Antibody Fv design against a bacterial DUF6883 domain-containing protein

The binder covers a mixed surface of a bacterial DUF6883 domain-containing protein. Helices present lysine and arginine side chains next to a hydrophobic patch, and the site continues across several strands to an acidic C-terminal tail. All structures and binding outcomes described here come from computation, and none has been measured.

Target sequence: MPLPNAENAYVPLSKITRYLLSETHSVGRAKARFFRALGFNERHPELLQEALLEVAREGLVRGILETPYGSKYVVDGQLRTPKGELVWIRTIWIVEAGQDQPRLVTAYPREEE

Starting Fv: VH: QVQLVQSGAEVKKPGASVKVSCKASGYTLTKYSMNWVRQAPGQGLEWIGVIFPSLDFIWLDQKFKDRVTITVDKSTSTAYMELSSLRSEDTAVYYCARASVEIRTGTYWGQGTLVTVSS VL: EIVLTQSPATLSLSPGERATLSCRASESFLDDDDYLFNWFQQKPGQPPKLLIHAASTLASGVPSRFSGSGSGTDFTLTISSLEPEDFAVYFCQQDDGLQSTFGGGTKVEIK

In silico complex, binder last:
């Protein structure tokens, strides 16, 4: 099934610059190495932002976790790289309690089925 | 069925290197990540690193960054892990483990390879 | 750099008793990341076997006496009524999609 309200999903720029592309973040640096190997970098953070939003719109929900703070959606799909390749990726989105807009939590590589 | 068959036990001296193989069958090696994990005798599990063969992407635990090389030979469907500058504390059983849809690290495990480092 | 601390190190119980195993993560990544907690069982001379993934989801073929719970930094594996085959070592694992960390293990042994 598709991500509910995917057309209004958003990816905070700080998630890109301070986490997914940050090689100094204690947890995110492995993910930063991955996304940089695909051709993403801080000079054009909007490219990763848009690629992740495409996953939100075109991907499939694989699981939903309800929490007191909202619903987390696991969305798998193909990420379009700057090199023109498609790569399988898992993304996690949160719809906070009382809101309807999905916001990116994290993303990382995913094996094909 | 998915099978991971590892190379046999090895005895090494300190300072040497060891290269453990993991031959995959029952699936296409390049479609799934391969993890390496070790376990010292009587101890817990220690994650070493992962390779995503289709992406040529490798990530190693910082403890192993300078001593481990992980590779894949696509023509033989075999993954390799090489550990250099061996020490006695590297004595362990070394496992390869393949991801699944549900879990990245270890639905399918090799049988393990005992590496003994003794002077 | 997440450290997983399992407690107790050893749990001595009899068949039929309830076992409660704890795993605590050194960090919580509520705003920056999400990660999955898994539980593995290991018997001597065997590789680990997956029991629980995503903190609470039983792996295929795992008996319903096993259950997992927890969130944030504190996670629990429960065996409601120990069977003889349940005396083994149990490991928790954190998997952030790229990196993985294991706890030190809890040995469940017969009293």
């Amino acid at each position: 099934m598709p991500l509910p309200n995917a057309e209004n999903a958003y990816v905070p720029l700080s998630k890109i610059t301070r986490y997914l592309l940050s090689e100094t973040h204690s947890v995110g640096r492995a993910k930063a190495r991955f996304f940089r190997a695909l051709g993403f970098n801080e000079r054009h953070p909007e490219l990763l932002q848009e690629a992740l939003l495409e996953v939100a719109r075109e991907g499939l929900v694989r699981g939903i976790l309800e929490t007191p703070y909202g619903s987390k959606y696991v969305v798998d799909g193909q990420l379009r790289t700057p090199k023109g390749e498609l790569v399988w990726i898992r993304t996690i989105w949160i719809v906070e309690a009382g809101q309807d807009q999905p916001r990116l939590v994290t993303a990382y590589p995913r094996e094909e089925e | 069925q998915v099978q991971l068959v590892q190379s046999g036990a090895e005895v090494k001296k300190p300072g040497a290197s060891v290269k453990v193989s993991c031959k995959a069958s029952g699936y296409t090696l390049t479609k799934y990540s391969m993890n390496w994990v070790r376990q010292a005798p009587g101890q817990g599990l220690e994650w070493i690193g992962v390779i995503f063969p289709s992406l040529d992407f490798i990530w190693l635990d910082q403890k192993f960054k300078d001593r481990v090389t992980i590779t894949v030979d696509k023509s033989t469907s075999t993954a390799y892990m090489e550990l250099s500058s061996l020490r006695s504390e590297d004595t362990a059983v070394y496992y390869c483990a393949r991801a699944s849809v549900e879990i990245r690290t270890g639905t399918y495990w090799g049988q393990g390879t005992l590496v003994t480092v003794s002077s | 750099e997440i450290v997983l601390t399992q407690s107790p190190a050893t749990l001595s119980l009899s068949p039929g008793e309830r076992a409660t195993l704890s795993c605590r993560a050194s960090e919580s990544f509520l705003d920056d990341d999400d990660y999955l907690f898994n539980w593995f069982q290991q018997k001597p001379g065997q590789p680990p076997k997956l029991l629980i993934h995503a903190a609470s989801t039983l792996a295929s073929g795992v008996p319903s006496r096993f259950s997992g719970s927890g969130s944030g930094t504190d996670f629990t594996l429960t065996i409601s009524s120990l069977e003889p085959e349940d005396f083994a070592v149990y490991f928790c694992q954190q998997d952030d999609g790229l990196q993985s960390t294991f706890g030190g293990g809890t040995k469940v042994e017969i009293k």

Numbering is sequential along each chain and follows no antibody scheme. Binder residues are marked heavy or light.

In the starting model, heavy CDR-H2 lays Phe52, Leu55, Phe57 and Trp59 over the area around target Arg33, Phe34 and Pro109. Light CDR-L3 sits against target Ala30 and Lys31, while a run of aspartates in light CDR-L1 faces target Lys15, Tyr19, Lys31 and Lys72. Each trial is built on the best design so far and compared with it.

1. Light p.Leu98Lys, in CDR-L3, is predicted to be severely damaging. The leucine rests against target Ala30, Lys31 and Pro109, whereas the lysine variant cannot be placed reliably on the target. A positive charge is probably unwelcome in a largely nonpolar spot beside a target lysine. The leucine stays.

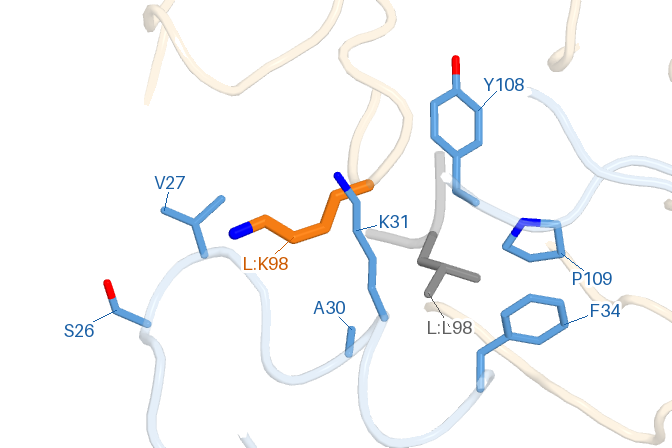
Light p.Leu98Lys near target Ala30, Lys31 and Pro109, with the old side chain in gray, the new one in orange and target residues in blue. Only one of the repeated predictions is pictured each time, with dashes for its possible hydrogen bonds; the text counts only contacts that most of the models share.

2. Heavy p.Phe57Leu, in CDR-H2, underperforms in silico by a wide margin. The phenylalanine lies against target Arg33 and Phe34, but leucine keeps only the contact with Phe34. A flat ring can cover both an arginine and an aromatic neighbour, which suggests that hydrophobicity alone is insufficient here. The mutation is dropped.

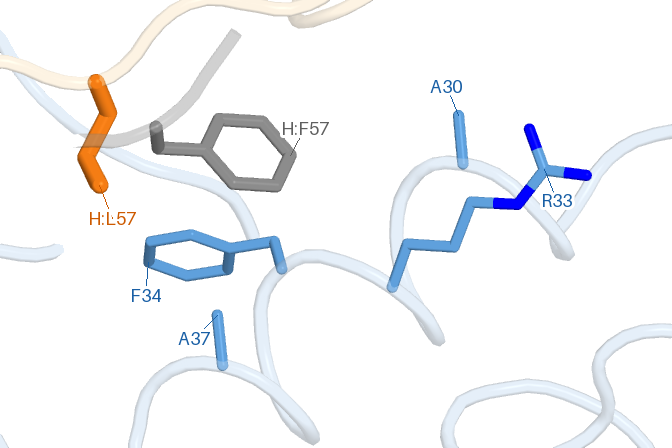
Heavy p.Phe57Leu beside target Arg33 and Phe34.

3. For light p.Asp96Trp, in CDR-L3, the predicted effect is negative. Tryptophan preserves the backbone hydrogen bond to target Lys31 and adds packing against Val27. Light Asp31 also gains contacts with target Lys72, Arg103 and Val105. These gains do not explain the result, although removing a negative charge near a lysine may contribute. The aspartate is retained.

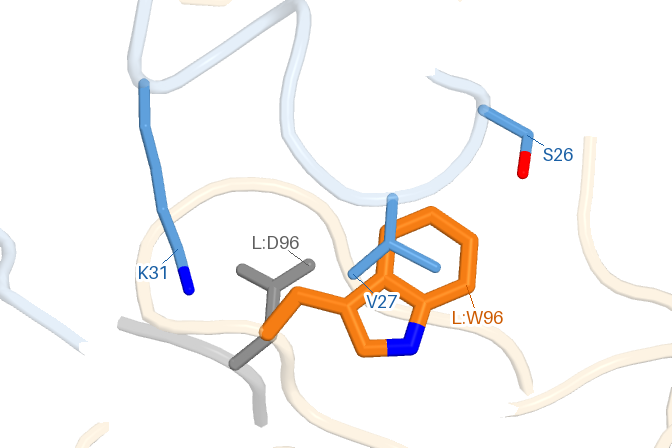
Light p.Asp96Trp with target Ser26, Val27 and Lys31.

4. Light p.Asp32Asn, p.Asp34Asn and p.Gly97Pro together are predicted to impair binding greatly. Beforehand, light Asp32 makes a backbone hydrogen bond to target Lys15 and leans on Tyr19. Light Asp34 forms a salt bridge with target Lys72 and touches Ile92, and light Gly97 grazes target Tyr108 and Pro109. The variant has no dependable binding geometry and is discarded. Lost charge in CDR-L1 or a stiffened CDR-L3 could each be responsible.

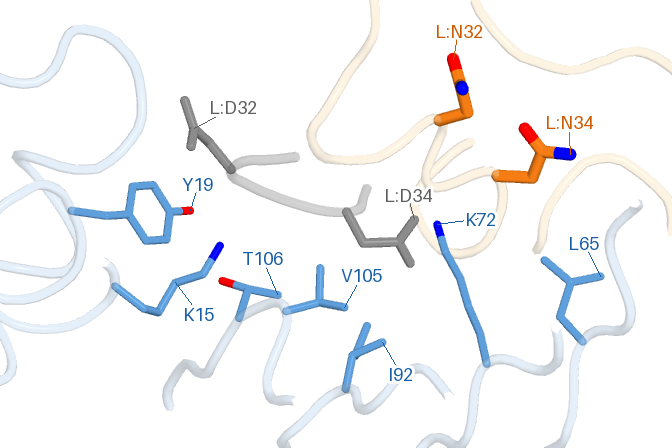
Light p.Asp32Asn and p.Asp34Asn, overlaid on the earlier design's pose, near target Lys15, Tyr19 and Lys72.

5. Light p.Gly97Ile, in CDR-L3, is inferior by the score. Isoleucine packs against target Tyr108, which glycine only brushes, while neighbouring light Asp96 trades its backbone hydrogen bond to target Lys31 for a salt bridge. The added side chain may disturb the loop enough to outweigh the new packing. Glycine is kept.

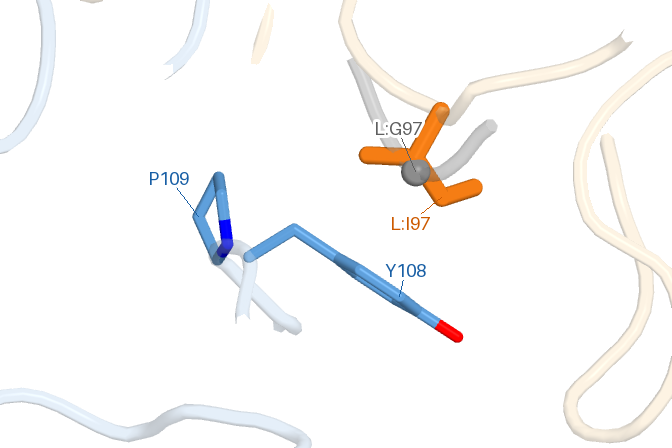
Light p.Gly97Ile next to target Tyr108 and Pro109.

6. Combining heavy p.Leu55Val and p.Phe57Tyr with light p.Asp34Arg has a strongly negative predicted effect. In the best design so far, heavy Leu55 meets target Phe34 and Val87, heavy Phe57 covers target Arg33 and Phe34, and light Asp34 pairs with target Lys72. No trustworthy complex emerges for the variant. Charge reversal opposite the lysine is a plausible cause, but so is altered CDR-H2 packing. None of the three is kept.

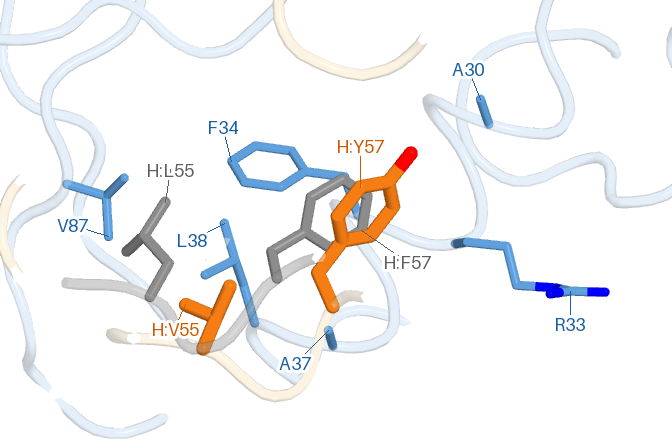
Heavy p.Phe57Tyr and p.Leu55Val with target Arg33, Phe34 and Val87.

7. The variant with heavy p.Ser100Asp and p.Arg104Val plus light p.Leu98Pro greatly underperforms in silico. The two CDR-H3 positions make little contact beforehand: heavy Ser100 skims target Arg110, and heavy Arg104 has no consistent partner. The variant's placement is too uncertain to assign contacts. Losing the packing of light Leu98 may be the cause, though this trial does not isolate it. The set is dropped.

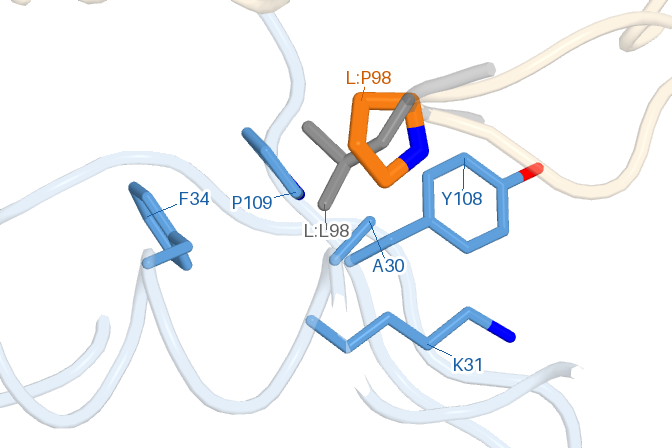
Light p.Leu98Pro among target Ala30, Lys31, Phe34 and Pro109.

8. Light p.Gln99Tyr, in CDR-L3, is predicted to be tolerated, leaving the design about level. Glutamine touches target Ala30, while tyrosine finds no lasting contact, so this interaction appears to matter little. With nothing gained, glutamine stays.

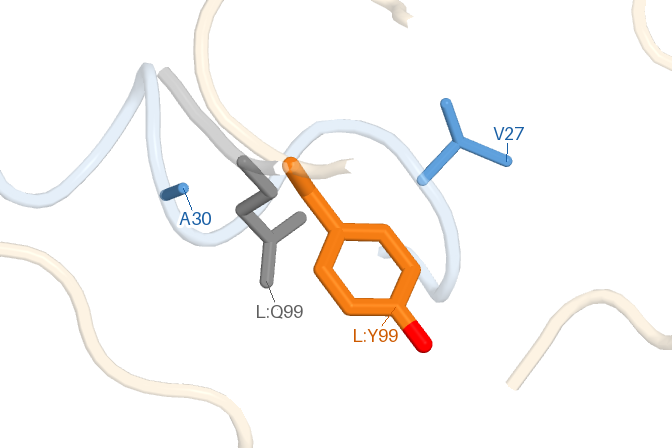
Light p.Gln99Tyr near target Val27 and Ala30.

9. Light p.Leu98Thr is predicted to impair binding. Threonine still meets target Ala30 and Lys31 but no longer reaches Pro109, and the Fv shifts. Among other rearrangements, heavy Trp59 loses target Arg33 and picks up Pro109. A smaller, more polar side chain probably fills this spot less well. The starting Fv remains the best design so far.

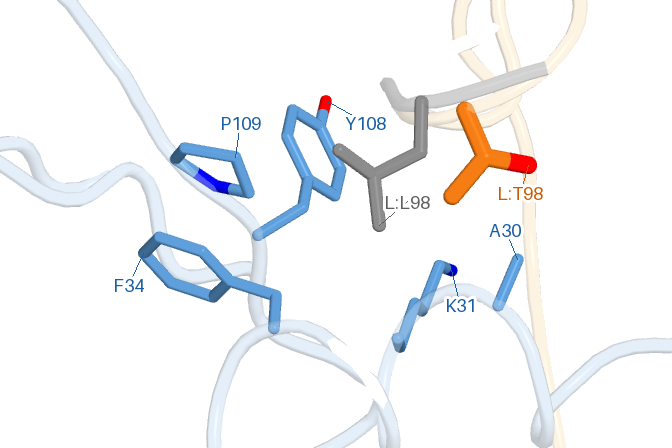
Light p.Leu98Thr with target Ala30, Lys31 and Pro109.

10. Heavy p.Glu102Gln and p.Arg104Leu with light p.Gly97Leu give a design that is far inferior by the score. Heavy position 102 has no stable contact before or after, and both new leucines only graze the target around Tyr108. Light Leu36 and Leu98 gain packing against target Tyr108 and Phe34, respectively. As in trial 5, light Asp96 exchanges its backbone hydrogen bond to target Lys31 for a salt bridge. This hints at the same loop disturbance, although the CDR-H3 mutations may also contribute. All three are discarded.

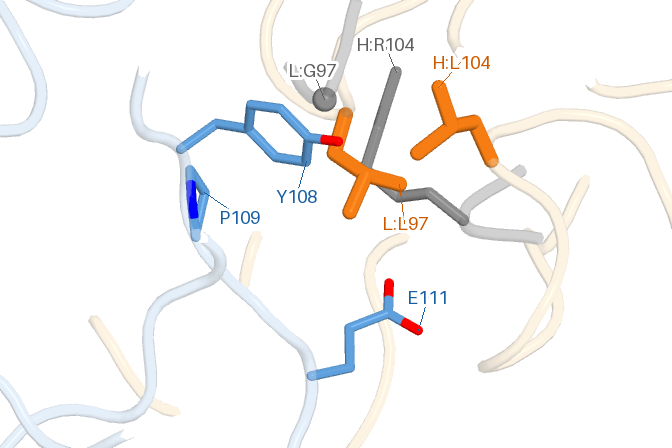
Light p.Gly97Leu and heavy p.Arg104Leu near target Tyr108, Pro109 and Glu111.

11. Light p.Phe29Leu, in CDR-L1, is predicted to be advantageous. Phenylalanine packs against target Val27, whereas leucine hardly reaches it, so direct contact does not account for the gain. The smaller residue might let the loop settle more comfortably. This variant becomes the best design so far.

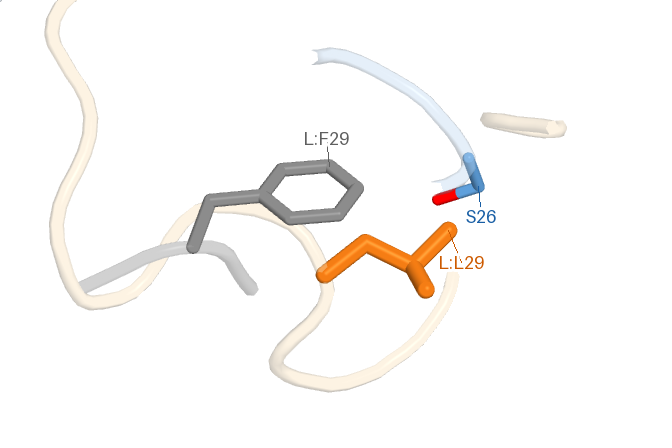
Light p.Phe29Leu near target Ser26, with the earlier binder overlaid on the variant's pose.

12. Heavy p.Phe52Val and p.Phe57Trp with light p.Leu30Trp are predicted to be highly damaging. Heavy Phe52 now spans target Pro109, Arg110 and Glu111, of which valine keeps only Pro109. Heavy Trp57 holds target Phe34 but loses Arg33, as leucine does in trial 2. Light Trp30 brushes target His25 and Val27, where the original leucine has no regular partner. The Fv shifts, bringing heavy Lys31 onto the acidic tail but breaking backbone hydrogen bonds to target Glu111 and Lys15. Reduced CDR-H2 packing is a plausible cause, though no single mutation can be blamed. The set is not carried forward.

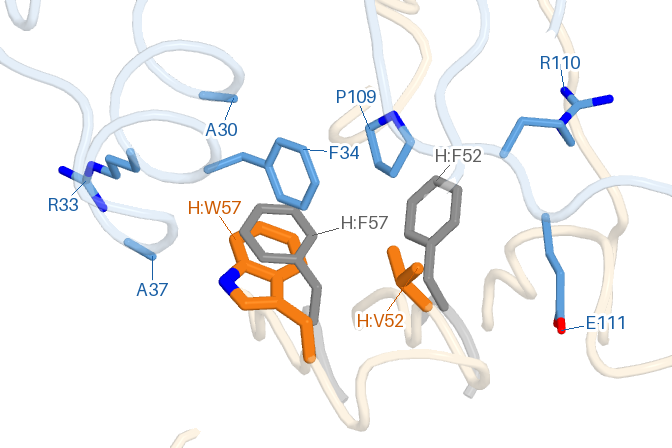
Heavy p.Phe57Trp and p.Phe52Val with target Arg33, Phe34, Pro109 and Glu111.

13. Heavy p.Phe52Tyr with light p.Asp32Glu and p.Leu98Ile outperforms the best design so far in silico. Heavy Tyr52 retains target Pro109 and Glu111 but gives up Arg110. Light Glu32 keeps the backbone hydrogen bond to target Lys15 and adds a salt bridge to it, presumably through its longer reach. Light Ile98 preserves the leucine's contacts and adds target Tyr108. Elsewhere, heavy Leu55 and Trp59 regain packing against target Val87 and Arg29, respectively. Better charge pairing and fuller nonpolar contact could both help, and all three mutations are carried forward.

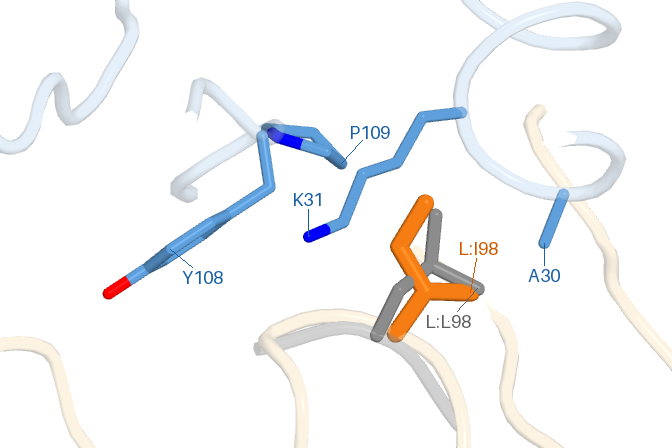
Light p.Leu98Ile among target Ala30, Lys31, Tyr108 and Pro109.

14. For light p.Gly97Phe, the predicted effect is strongly negative. The ring packs against target Tyr108 and Pro109, where glycine makes only glancing contact with Tyr108, but the Fv moves. Heavy Phe57 loses target Pro109, heavy Trp59 loses target Arg29, and heavy Val101 loses its backbone hydrogen bond to target Arg90. Bulk here seems to buy local contact at the heavy chain's expense. Glycine stays.

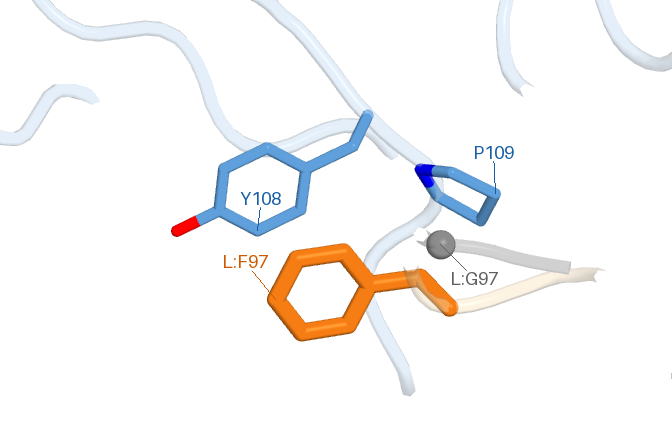
Light p.Gly97Phe beside target Tyr108 and Pro109, with the earlier binder overlaid on the variant's pose.

15. Heavy p.Tyr52Phe, a reversion in CDR-H2, is predicted to be tolerated, with essentially no change. Phenylalanine keeps target Pro109, while heavy Tyr32 takes over the packing against target Glu111. Heavy Phe57 loses target Pro109, and heavy Arg104 loses a hydrogen bond to target Tyr108. The hydroxyl appears dispensable, suggesting that the gain in trial 13 owes more to one or both light mutations. Tyrosine is retained.

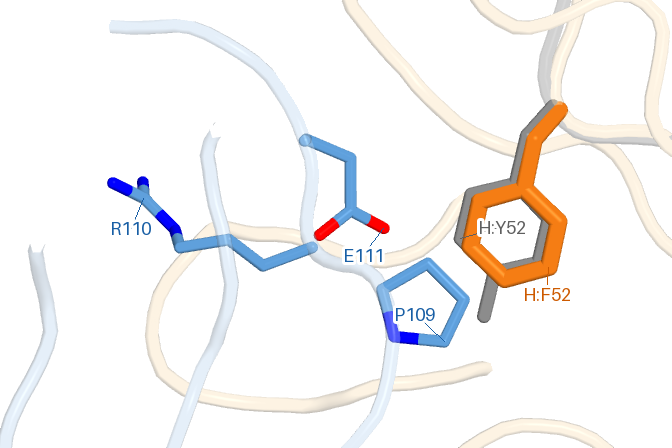
Heavy p.Tyr52Phe with target Pro109, Arg110 and Glu111.

The overall best design comes from trial 13 and carries heavy p.Phe52Tyr with light p.Phe29Leu, p.Asp32Glu and p.Leu98Ile. It is superior to the starting Fv by the score, and its interface is modelled with confidence.

Final Fv: VH: QVQLVQSGAEVKKPGASVKVSCKASGYTLTKYSMNWVRQAPGQGLEWIGVIYPSLDFIWLDQKFKDRVTITVDKSTSTAYMELSSLRSEDTAVYYCARASVEIRTGTYWGQGTLVTVSS VL: EIVLTQSPATLSLSPGERATLSCRASESLLDEDDYLFNWFQQKPGQPPKLLIHAASTLASGVPSRFSGSGSGTDFTLTISSLEPEDFAVYFCQQDDGIQSTFGGGTKVEIK

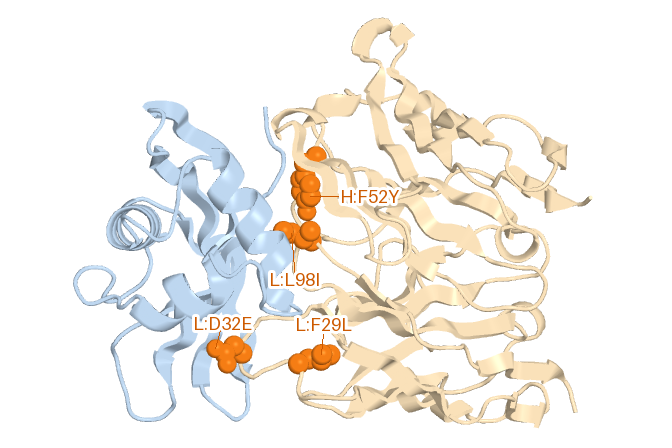
The whole final complex, with the target in pale blue, the binder in pale orange and side chains that differ from the start as orange spheres.

Against this target, the predictions favor a broad hydrophobic CDR-H2 face. It has phenylalanine or tyrosine at heavy 52 against target Pro109, and phenylalanine at heavy 57 across target Arg33 and Phe34. Heavy Leu55 and Trp59 complete that face, though neither is tested alone. Light 98 favors a branched nonpolar side chain, leucine or isoleucine, that reaches from target Ala30 and Lys31 to Pro109.

In CDR-L1, the favored design has leucine at light 29 and acidic residues opposite the lysines: light Glu32, Asp33 and Asp34 pair with target Lys15, Lys31 and Lys72, respectively. Variants that neutralize or reverse charge here fare poorly in the predictions, although each carries other mutations too. The predictions also argue against replacing light Gly97, against lysine or threonine at light 98, against tryptophan at light 96 and against leucine at heavy 57. Adding bulk for the sake of extra contact is not favored when it unsettles the rest of the interface.